A leucine on one of the target's helices lies at the heart of this binding site, flanked by an isoleucine and ringed by small and charged residues. The target is the molecular chaperone GroEL from an unclassified Roseovarius, possibly just one domain of it, and the binder is a 122-residue nanobody. Every structure and every change in binding described here is computed, not measured.

Target sequence: MSNALNGFFDAWSETDPAGQLILIAKAVAKNARYADPRTDGVEGVEDIAAYVAQFAQMAPGATAEVIASETRDGVTRATVRFAMPGGMEQLGQYFAETDAAGLLTRIVGFKGTGGE

Starting nanobody: QVQLQESGGGLVQAGGSLRLSCAASGTISSDNIGGWYRQAPGKERELVASITSSGFAVYADSVKGRFTISRDNAKNTVYLQMNSLKPEDTAVYYCAVLELGRINSGDYFDYWGQGTQVTVSS

The two are predicted to dock like this:
């Protein structure tokens, strides 16, 4: 796994909770914090994995893919495509920071691509 | 060098129980995830359970309610209690460990055991 952010969103495509935990654990730092429009923030490998598991249960078969990214001064801006069974897609903008080991320490997601 | 050794496998009748153990030798970070995979003949490996150092456990749907993963951090040992066993649970069971806090380039886990056979007769 050469890009922690790609690995993080692979967990969102995973249907098996045991696999979700492992993918999250390989992508994020122990005390990583994640936030998006549906949560004020979750912290740590276990809580982030549980949040992803809730998404997978609510949207079985959904996938998430980083389709574009750019990094500046340790901050990555990424466009993520969420695809649902039945053909619906949504885009999000995610901002992520990494530690010296390359693990994600903070991930903040926004709906859409901005300016909408 | 880390080595993992499984034990506790064997032959058991359907409805019975077995407890697998996975002992780690060598130096492992205290922050890790232990896991159990299984592989039946002709099938892909299946991750059946994982547990963090704090005791947070997750399970595959096929074993929920029947299997319990646990650990003893002082002994660097992970356990899989398997109850209500079915012939479908027949497989080689492998333990695995993932150390947290660093980038890993391999499979899901950093270290793998050699496997222990579990056979469930009807």
């Amino acid at each position: 796994m050469s890009n922690a952010l790609n690995g993080f969103f692979d967990a969102w495509s995973e249907t098996d909770p045991a696999g979700q935990l492992i993918l999250i654990a390989k992508a994020v730092a122990k005390n990583a914090r994640y936030a998006d429009p549906r949560t004020d923030g979750v912290e740590g490998v276990e809580d982030i994995a549980a949040y992803v598991a809730q998404f997978a249960q609510m949207a079985p078969g959904a996938t998430a893919e980083v389709i574009a990214s750019e990094t500046r001064d340790g901050v990555t801006r990424a466009t993520v495509r969420f695809a649902m069974p039945g053909g619906m897609e949504q885009l999000g903008q995610y901002f992520a920071e990494t530690d010296a080991a390359g693990l994600l320490t903070r991930i903040v997601g926004f709906k859409g691509t901005g300016g909408e | 060098q880390v080595q993992l050794q499984e034990s506790g496998g064997g032959l058991v009748q359907a409805g019975g129980s077995l407890r697998l153990s996975c002992a780690a030798s060598g130096t492992i970070s205290s922050d890790n995830i232990g896991g159990w995979y299984r592989q039946a003949p002709g099938k892909e490996r299946e991750l059946v359970a994982s547990i963090t150092s704090s005791g947070f456990a997750v399970y595959a749907d096929s074993v929920k309610g029947r299997f319990t993963i646990s650990r003893d951090n002082a002994k660097n040992t992970v356990y899989l209690q398997m109850n209500s066993l079915k012939p479908e649970d027949t497989a080689v069971y492998y333990c695995a460990v993932l150390e947290l806090g660093r980038i890993n380039s391999g499979d899901y886990f950093d270290y793998w055991g050699q496997g222990t056979q579990v056979t469930v007769s009807s």

Residues are numbered sequentially along each chain, not by an antibody scheme. The central leucine is the target's Leu21, and its neighbor is Ile22. All substitutions are in the binder, and each step is compared with the baseline, the best design up to that point.

What does p.Thr52Ser/p.Phe109Gly do? Thr52, in CDR2, rests against the target's Leu21 and hydrogen-bonds to its Glu46, while Phe109, in CDR3, covers target Ile22. Predicted affinity falls, and the variant cannot be placed reliably. Both substitutions strip away nonpolar surface, a plausible cause, though their effects cannot be separated.

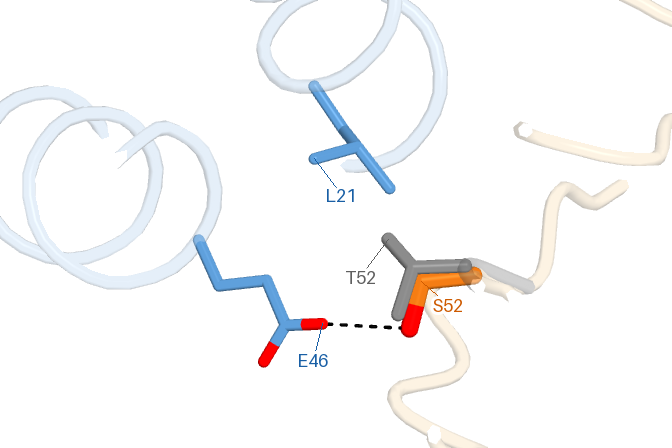
Position 52 in p.Thr52Ser beside target Leu21 and Glu46, with the old side chain gray, the new one orange and target residues blue. Throughout, dashed lines are the polar contacts of just the one model drawn; only those that persist from model to model count as bonds in the text.

How does p.Phe56Trp/p.Leu98Met fare? Phe56, in CDR2, lies against target Leu21 and Glu46, and Leu98, in CDR3, against target Ile22 and Lys26. Predicted affinity holds about steady, so the baseline stays. Trp56 extends to the target's Ala49 and Ala50, while Met98 trades the leucine's partners for Ala25. Gains and losses may cancel, or both positions may simply accept another large hydrophobic residue.

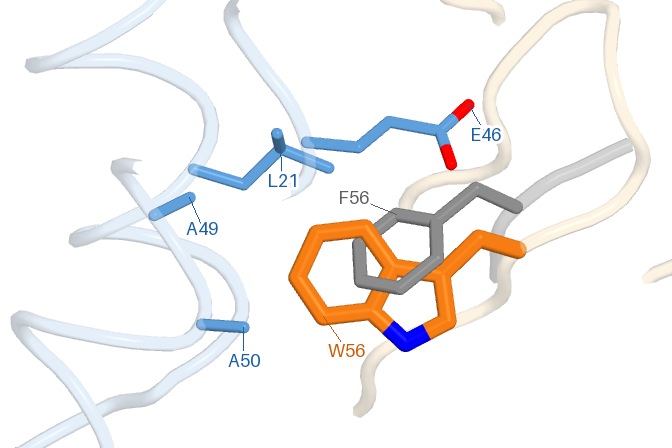
The p.Phe56Trp substitution with target Leu21, Glu46, Ala49 and Ala50.

What follows from p.Ser54Met/p.Tyr108Phe? Ser54, in CDR2, hydrogen-bonds to target Glu46. Tyr108, in CDR3, contacts target Ile22 and Leu23 and has a backbone hydrogen bond with Lys26. Predicted affinity falls sharply, and no dependable complex emerges. Each substitution removes a hydroxyl; the serine's has a known partner, making it a suspect, but the pair does not isolate it.

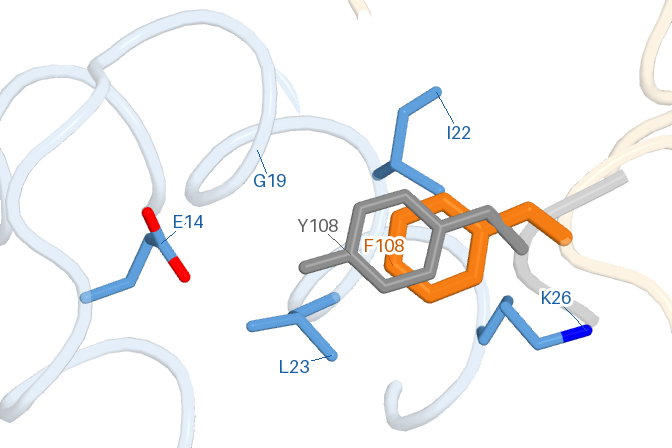
The p.Tyr108Phe substitution with target Glu14, Gly19, Ile22, Leu23 and Lys26.

Does p.Ile33Val make a difference? Ile33, in CDR1, touches both Leu21 and Ile22 of the target. Predicted affinity is essentially unchanged, and the isoleucine stays. Valine keeps only the Ile22 contact, and binder Leu98 shifts from target Ile22 to Ala25. Other binder residues still cover Leu21, which may explain the tolerance.

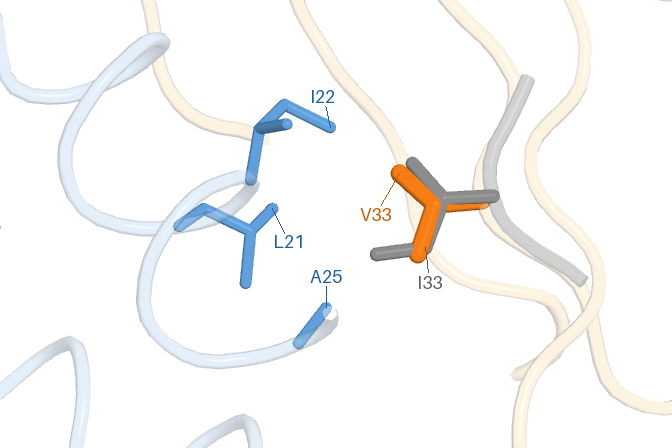
The p.Ile33Val substitution with target Leu21, Ile22 and Ala25.

What about the same exchange in CDR3, p.Ile103Val? The binder's Ile103 meets the target's Gly102 and Leu103, on a strand. Predicted affinity scarcely moves, and the baseline is retained. Valine loses the glycine but still reaches the leucine, suggesting that the extra methyl group contributes little here.

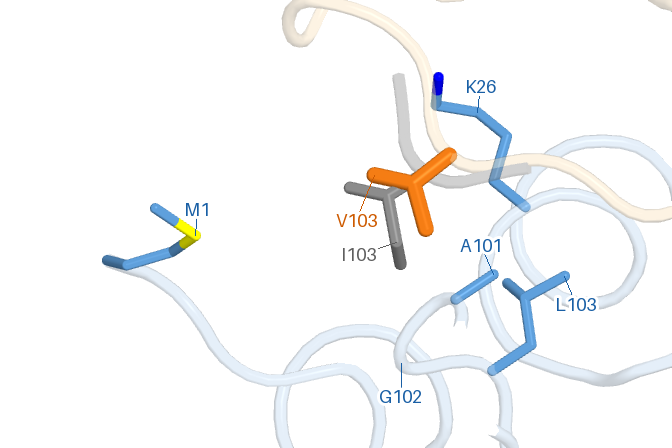
The p.Ile103Val substitution with target Met1, Lys26, Ala101, Gly102 and Leu103.

What happens with p.Val58Ala? Val58, in CDR2, sits against target Pro17, Ala18 and Leu21. Predicted affinity rises, and this variant becomes the baseline. Ala58 keeps Pro17 and Leu21, while binder Ser50 gains a hydrogen bond to the backbone of target Ala18 and a contact with Ile22. A smaller side chain probably lets CDR2 settle closer to the helix, even though binder Asp61 now approaches the like charge of target Asp16.

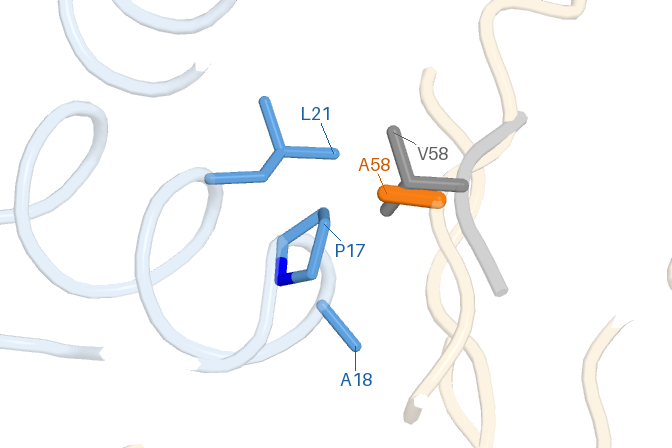
The p.Val58Ala substitution with target Pro17, Ala18 and Leu21.

How does p.Tyr59Asn compare? Tyr59, in CDR2, only grazes target Pro17 and Ala18. Predicted affinity falls, so the tyrosine stays. Asparagine is just as peripheral, but binder Ala58 slips from target Leu21 to Ala18, and binder Phe56 picks up target Ala50. The effect may be indirect, through the seating of the loop.

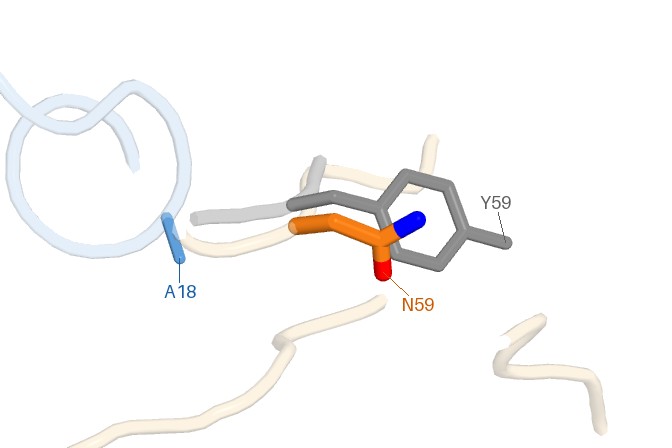
The p.Tyr59Asn substitution near target Ala18.

What does p.Ser50Arg bring? Ser50, in CDR2, hydrogen-bonds to the backbone of target Ala18 and touches Ile22. Predicted affinity falls steeply, with no trustworthy placement of the binder. A long, charged arginine probably cannot fit where a small hydroxyl sits so close to the helix.

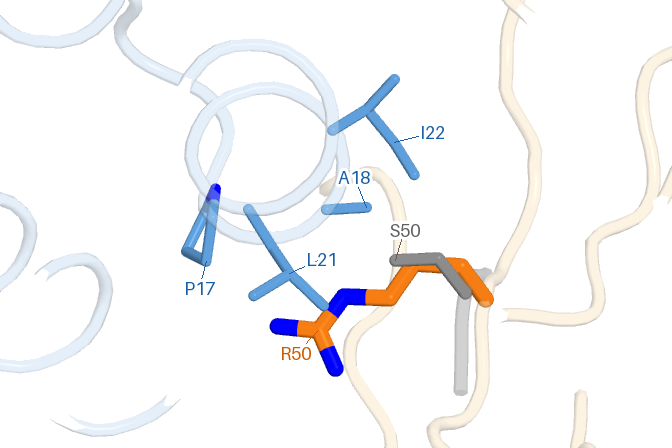
The p.Ser50Arg substitution with target Pro17, Ala18, Leu21 and Ile22.

Where does p.Ser54Tyr/p.Leu98Ile lead? Ser54 bonds to target Glu46, and Leu98 now leans on target Lys26. There is a large fall in predicted affinity. Ile98 keeps Lys26, but Tyr54 lies against target Lys30 instead of Glu46. Binder Thr52 also loses Glu46, and Ile33 loses target Leu21. Disruption around the glutamate is a likely cause, although the isoleucine may contribute.

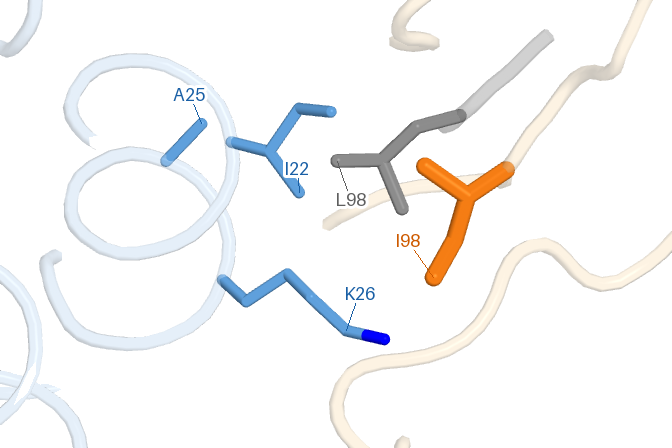
The p.Leu98Ile substitution with target Ile22, Ala25 and Lys26.

What is the effect of p.Gly101Lys? Gly101, in CDR3, brushes the target's Ala101 and Leu103. Predicted affinity falls. The lysine makes only glancing contact with Leu103, while binder Ile103 loses its hold on the target strand and Ile33 leaves target Leu21. Glycine may permit a loop shape that lysine disfavors.

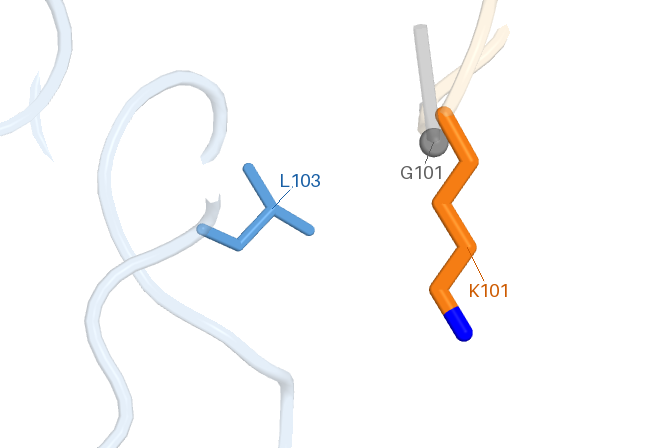
The p.Gly101Lys substitution near target Leu103, with the old binder laid onto the new pose.

How does the design respond to p.Ala58Leu? Ala58 touches target Pro17 and Leu21. Predicted affinity falls, and alanine is kept. Leucine has the same partners, so the contacts alone do not explain the result. Its bulk may hold CDR2 away from the helix, consistent with alanine's advantage over valine.

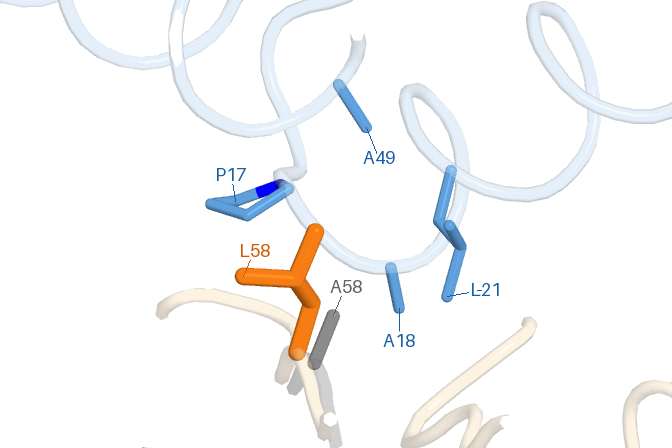
The p.Ala58Leu substitution with target Pro17, Ala18, Leu21 and Ala49.

What comes of p.Arg102Pro? Arg102, in CDR3, makes only slight contact with target Leu103. Predicted affinity falls a long way, and the binder's position becomes uncertain. So marginal a contact hardly accounts for this. More likely, proline's constrained backbone distorts the loop that presents binder Leu100 and Ile103.

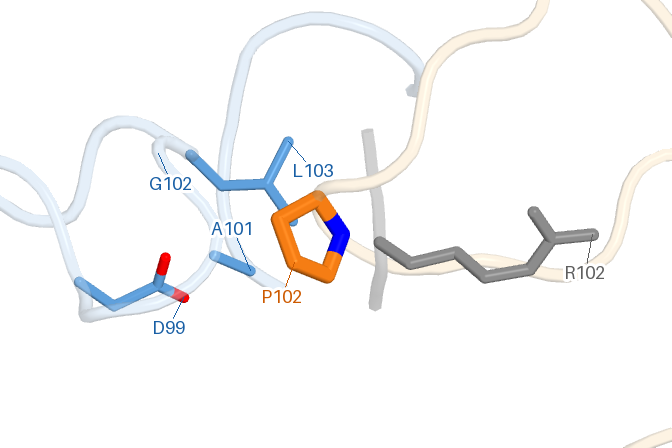
The p.Arg102Pro variant laid onto the earlier design's pose, with target Asp99, Ala101, Gly102 and Leu103.

What does p.Thr52Tyr change? Thr52 contacts target Leu21 and hydrogen-bonds to Glu46. Predicted affinity rises, giving a new baseline. Tyr52 gives up Glu46 but spans Leu21 and Val45, while binder Leu47 gains target Ile22 and Ser50 gains further contact with Ala18. Binder Asp31 loses its salt bridge to target Lys30, and Asp61 moves away from target Asp16. Broader nonpolar coverage seems to outweigh the lost polar bonds.

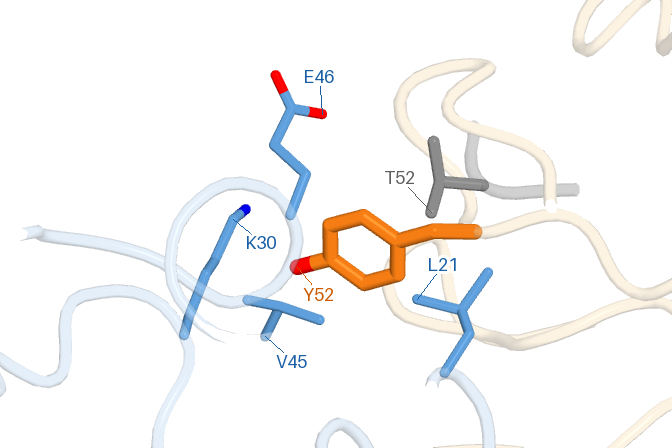
The p.Thr52Tyr substitution with target Leu21, Lys30, Val45 and Glu46.

With Tyr52 in place, how does p.Ala58Ile do? Ala58 still meets target Pro17 and Leu21. Predicted affinity falls markedly. Isoleucine adds target Ala18, and binder Asp107 and Tyr108 gain contacts, but Ser50 no longer rests against Ala18. As with valine and leucine, extra bulk probably crowds this spot; more contacts need not mean a better fit.

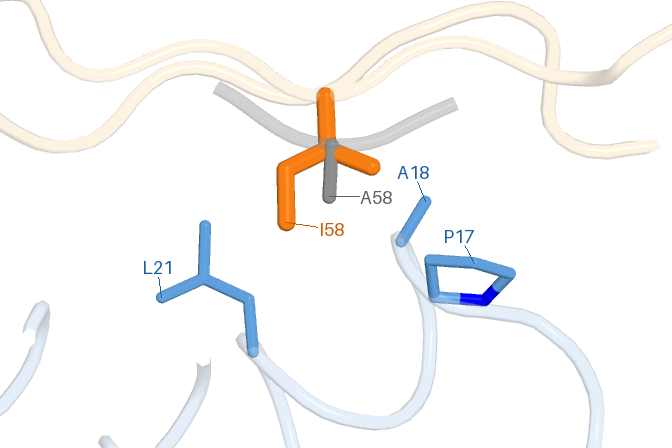
The p.Ala58Ile substitution with target Pro17, Ala18 and Leu21.

What results from p.Phe56Glu? Phe56 lies across target Leu21 and Glu46. Predicted affinity falls heavily, and the complex cannot be modelled with confidence. Glutamate removes the aromatic cover and would bring a negative charge near Glu46, both likely penalties. Tryptophan, tolerated earlier in a pair, preserves that cover.

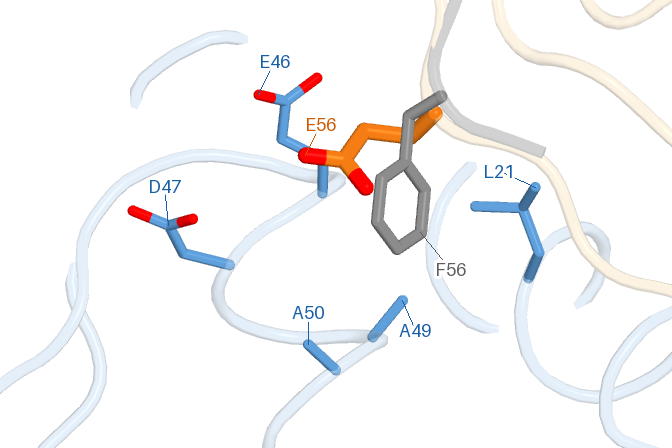
The p.Phe56Glu variant laid onto the earlier design's pose, with target Leu21, Glu46, Asp47, Ala49 and Ala50.

How does p.Ser54Arg turn out? Ser54 still hydrogen-bonds to target Glu46. Predicted affinity falls, and the serine stays. Despite its opposite charge, arginine only skims the glutamate and forms no salt bridge, though binder Asp107 gains a backbone hydrogen bond with target Lys26. Together with the methionine and tyrosine variants, this suggests that the geometry suits a short hydrogen-bond donor.

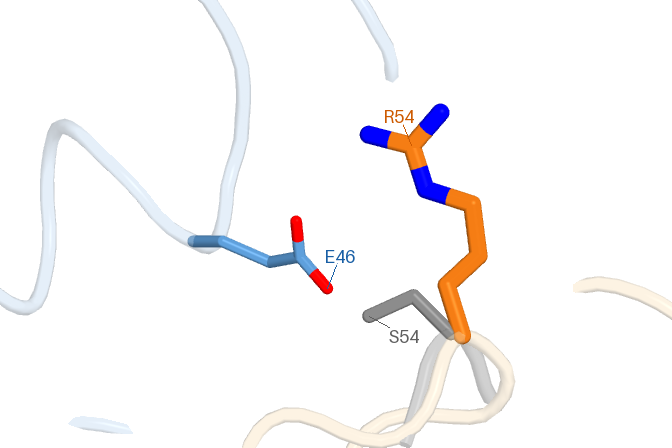
The p.Ser54Arg substitution beside target Glu46.

What happens under p.Ser50Gly/p.Asn104Ser? Ser50 bonds to the backbone of target Ala18 and nestles against Ala18 and Ile22, while Asn104, in CDR3, hardly reaches target Lys26. The fall in predicted affinity is large. Ser104 gains a hydrogen bond to Lys26, but Gly50 loses the serine's bond and retains only faint contact with Ala18 and Leu21. That loss is the likelier cause, though neither substitution is tested alone.

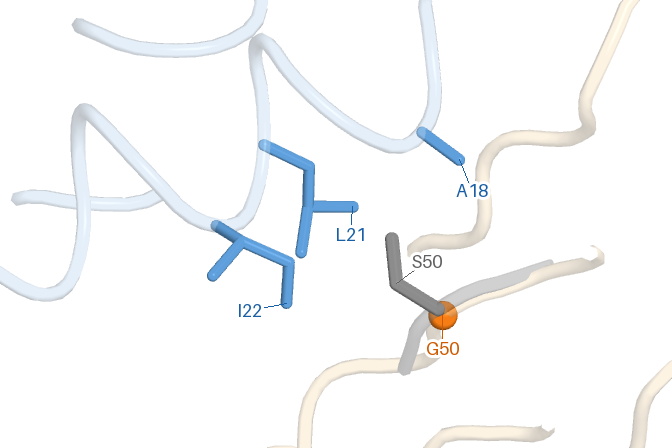
The p.Ser50Gly substitution with target Ala18, Leu21 and Ile22.

What does p.Ile51Leu/p.Tyr59Asn produce? Both positions are in CDR2, where Ile51 grazes target Leu21 and Tyr59 skirts target Asp16, Pro17 and Ala18. Predicted affinity rises, and both substitutions join the baseline. The new residues remain peripheral, but binder Asp61 gains a backbone hydrogen bond with target Asp16, despite their like charges, and Tyr108 gains one with target Lys26. A subtle reseating may be responsible. Asn59 alone was unfavorable before Tyr52 arrived, so the difference could reflect Leu51, Tyr52 or both.

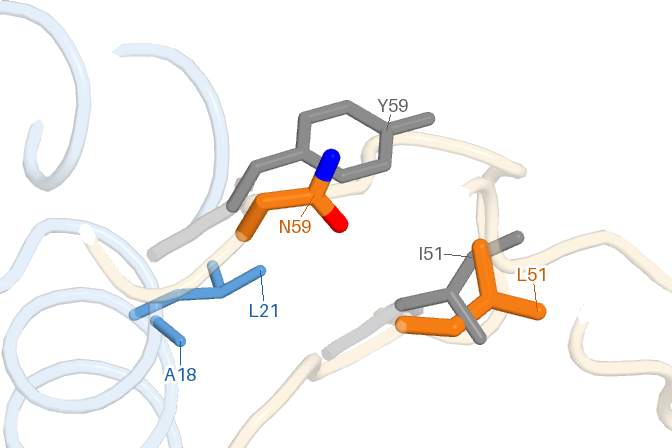
The p.Ile51Leu/p.Tyr59Asn substitutions with target Ala18 and Leu21.

How does p.Leu98Gly/p.Ile103Val perform? In CDR3, Leu98 rests on target Lys26, and Ile103 contacts target Ala4, Gly102 and Leu103. Predicted affinity falls sharply, leaving no reliable binding arrangement. Val103 was tolerated on an earlier baseline, so suspicion leans toward Gly98, which removes a side chain and may loosen the loop, but this pair cannot settle the matter.

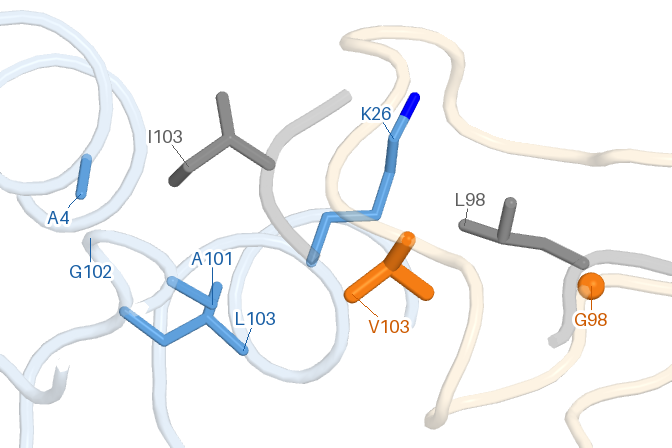
The p.Leu98Gly/p.Ile103Val variant laid onto the earlier design's pose, with target Ala4, Lys26, Ala101, Gly102 and Leu103.

The best design overall carries p.Ile51Leu/p.Thr52Tyr/p.Val58Ala/p.Tyr59Asn, all in CDR2. Its predicted affinity is far above that of the starting nanobody, and its interface is modelled with confidence.

Final nanobody: QVQLQESGGGLVQAGGSLRLSCAASGTISSDNIGGWYRQAPGKERELVASLYSSGFAANADSVKGRFTISRDNAKNTVYLQMNSLKPEDTAVYYCAVLELGRINSGDYFDYWGQGTQVTVSS

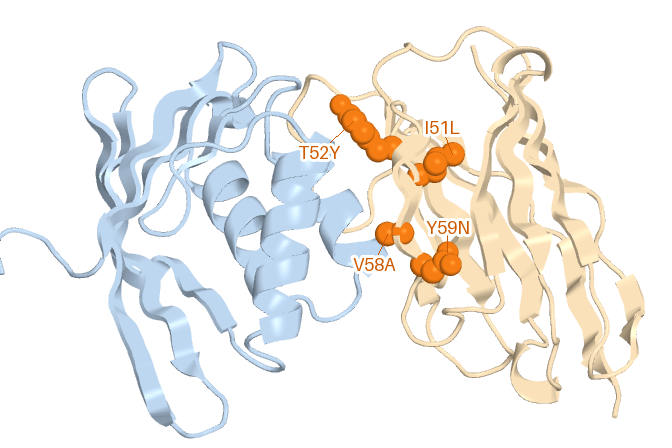
The whole final complex, with the target pale blue, the binder pale orange and side chains that differ from the start as orange spheres.

For this target, the predictions favor a close hydrophobic cover over Leu21 and Ile22. On the binder, that means tyrosine at 52, reaching target Val45, and an aromatic ring at 56, supported by Ile33, Leu47 and Phe109. Where the binder approaches target Pro17 and Ala18, small residues do best: alanine at 58, and serine at 50 to bond with the helix backbone. Serine at 54 supplies a short hydrogen bond to target Glu46. In CDR3, the favored design keeps nonpolar side chains at 98, 100 and 103, with backbone hydrogen bonds from Gly106 and Tyr108 to target Lys26. Leu51 and Asn59 are supported only together, alongside Tyr52.

The predictions argue against bulk at binder positions 50, 54 and 58, a negative charge at 56, lysine at 101 and proline at 102. Variants that reduce 50, 98 or 109 to glycine also fare poorly, though each carries a second substitution. Overall, a snug fit against the target's helix appears to matter more than extra contacts or opposite charges.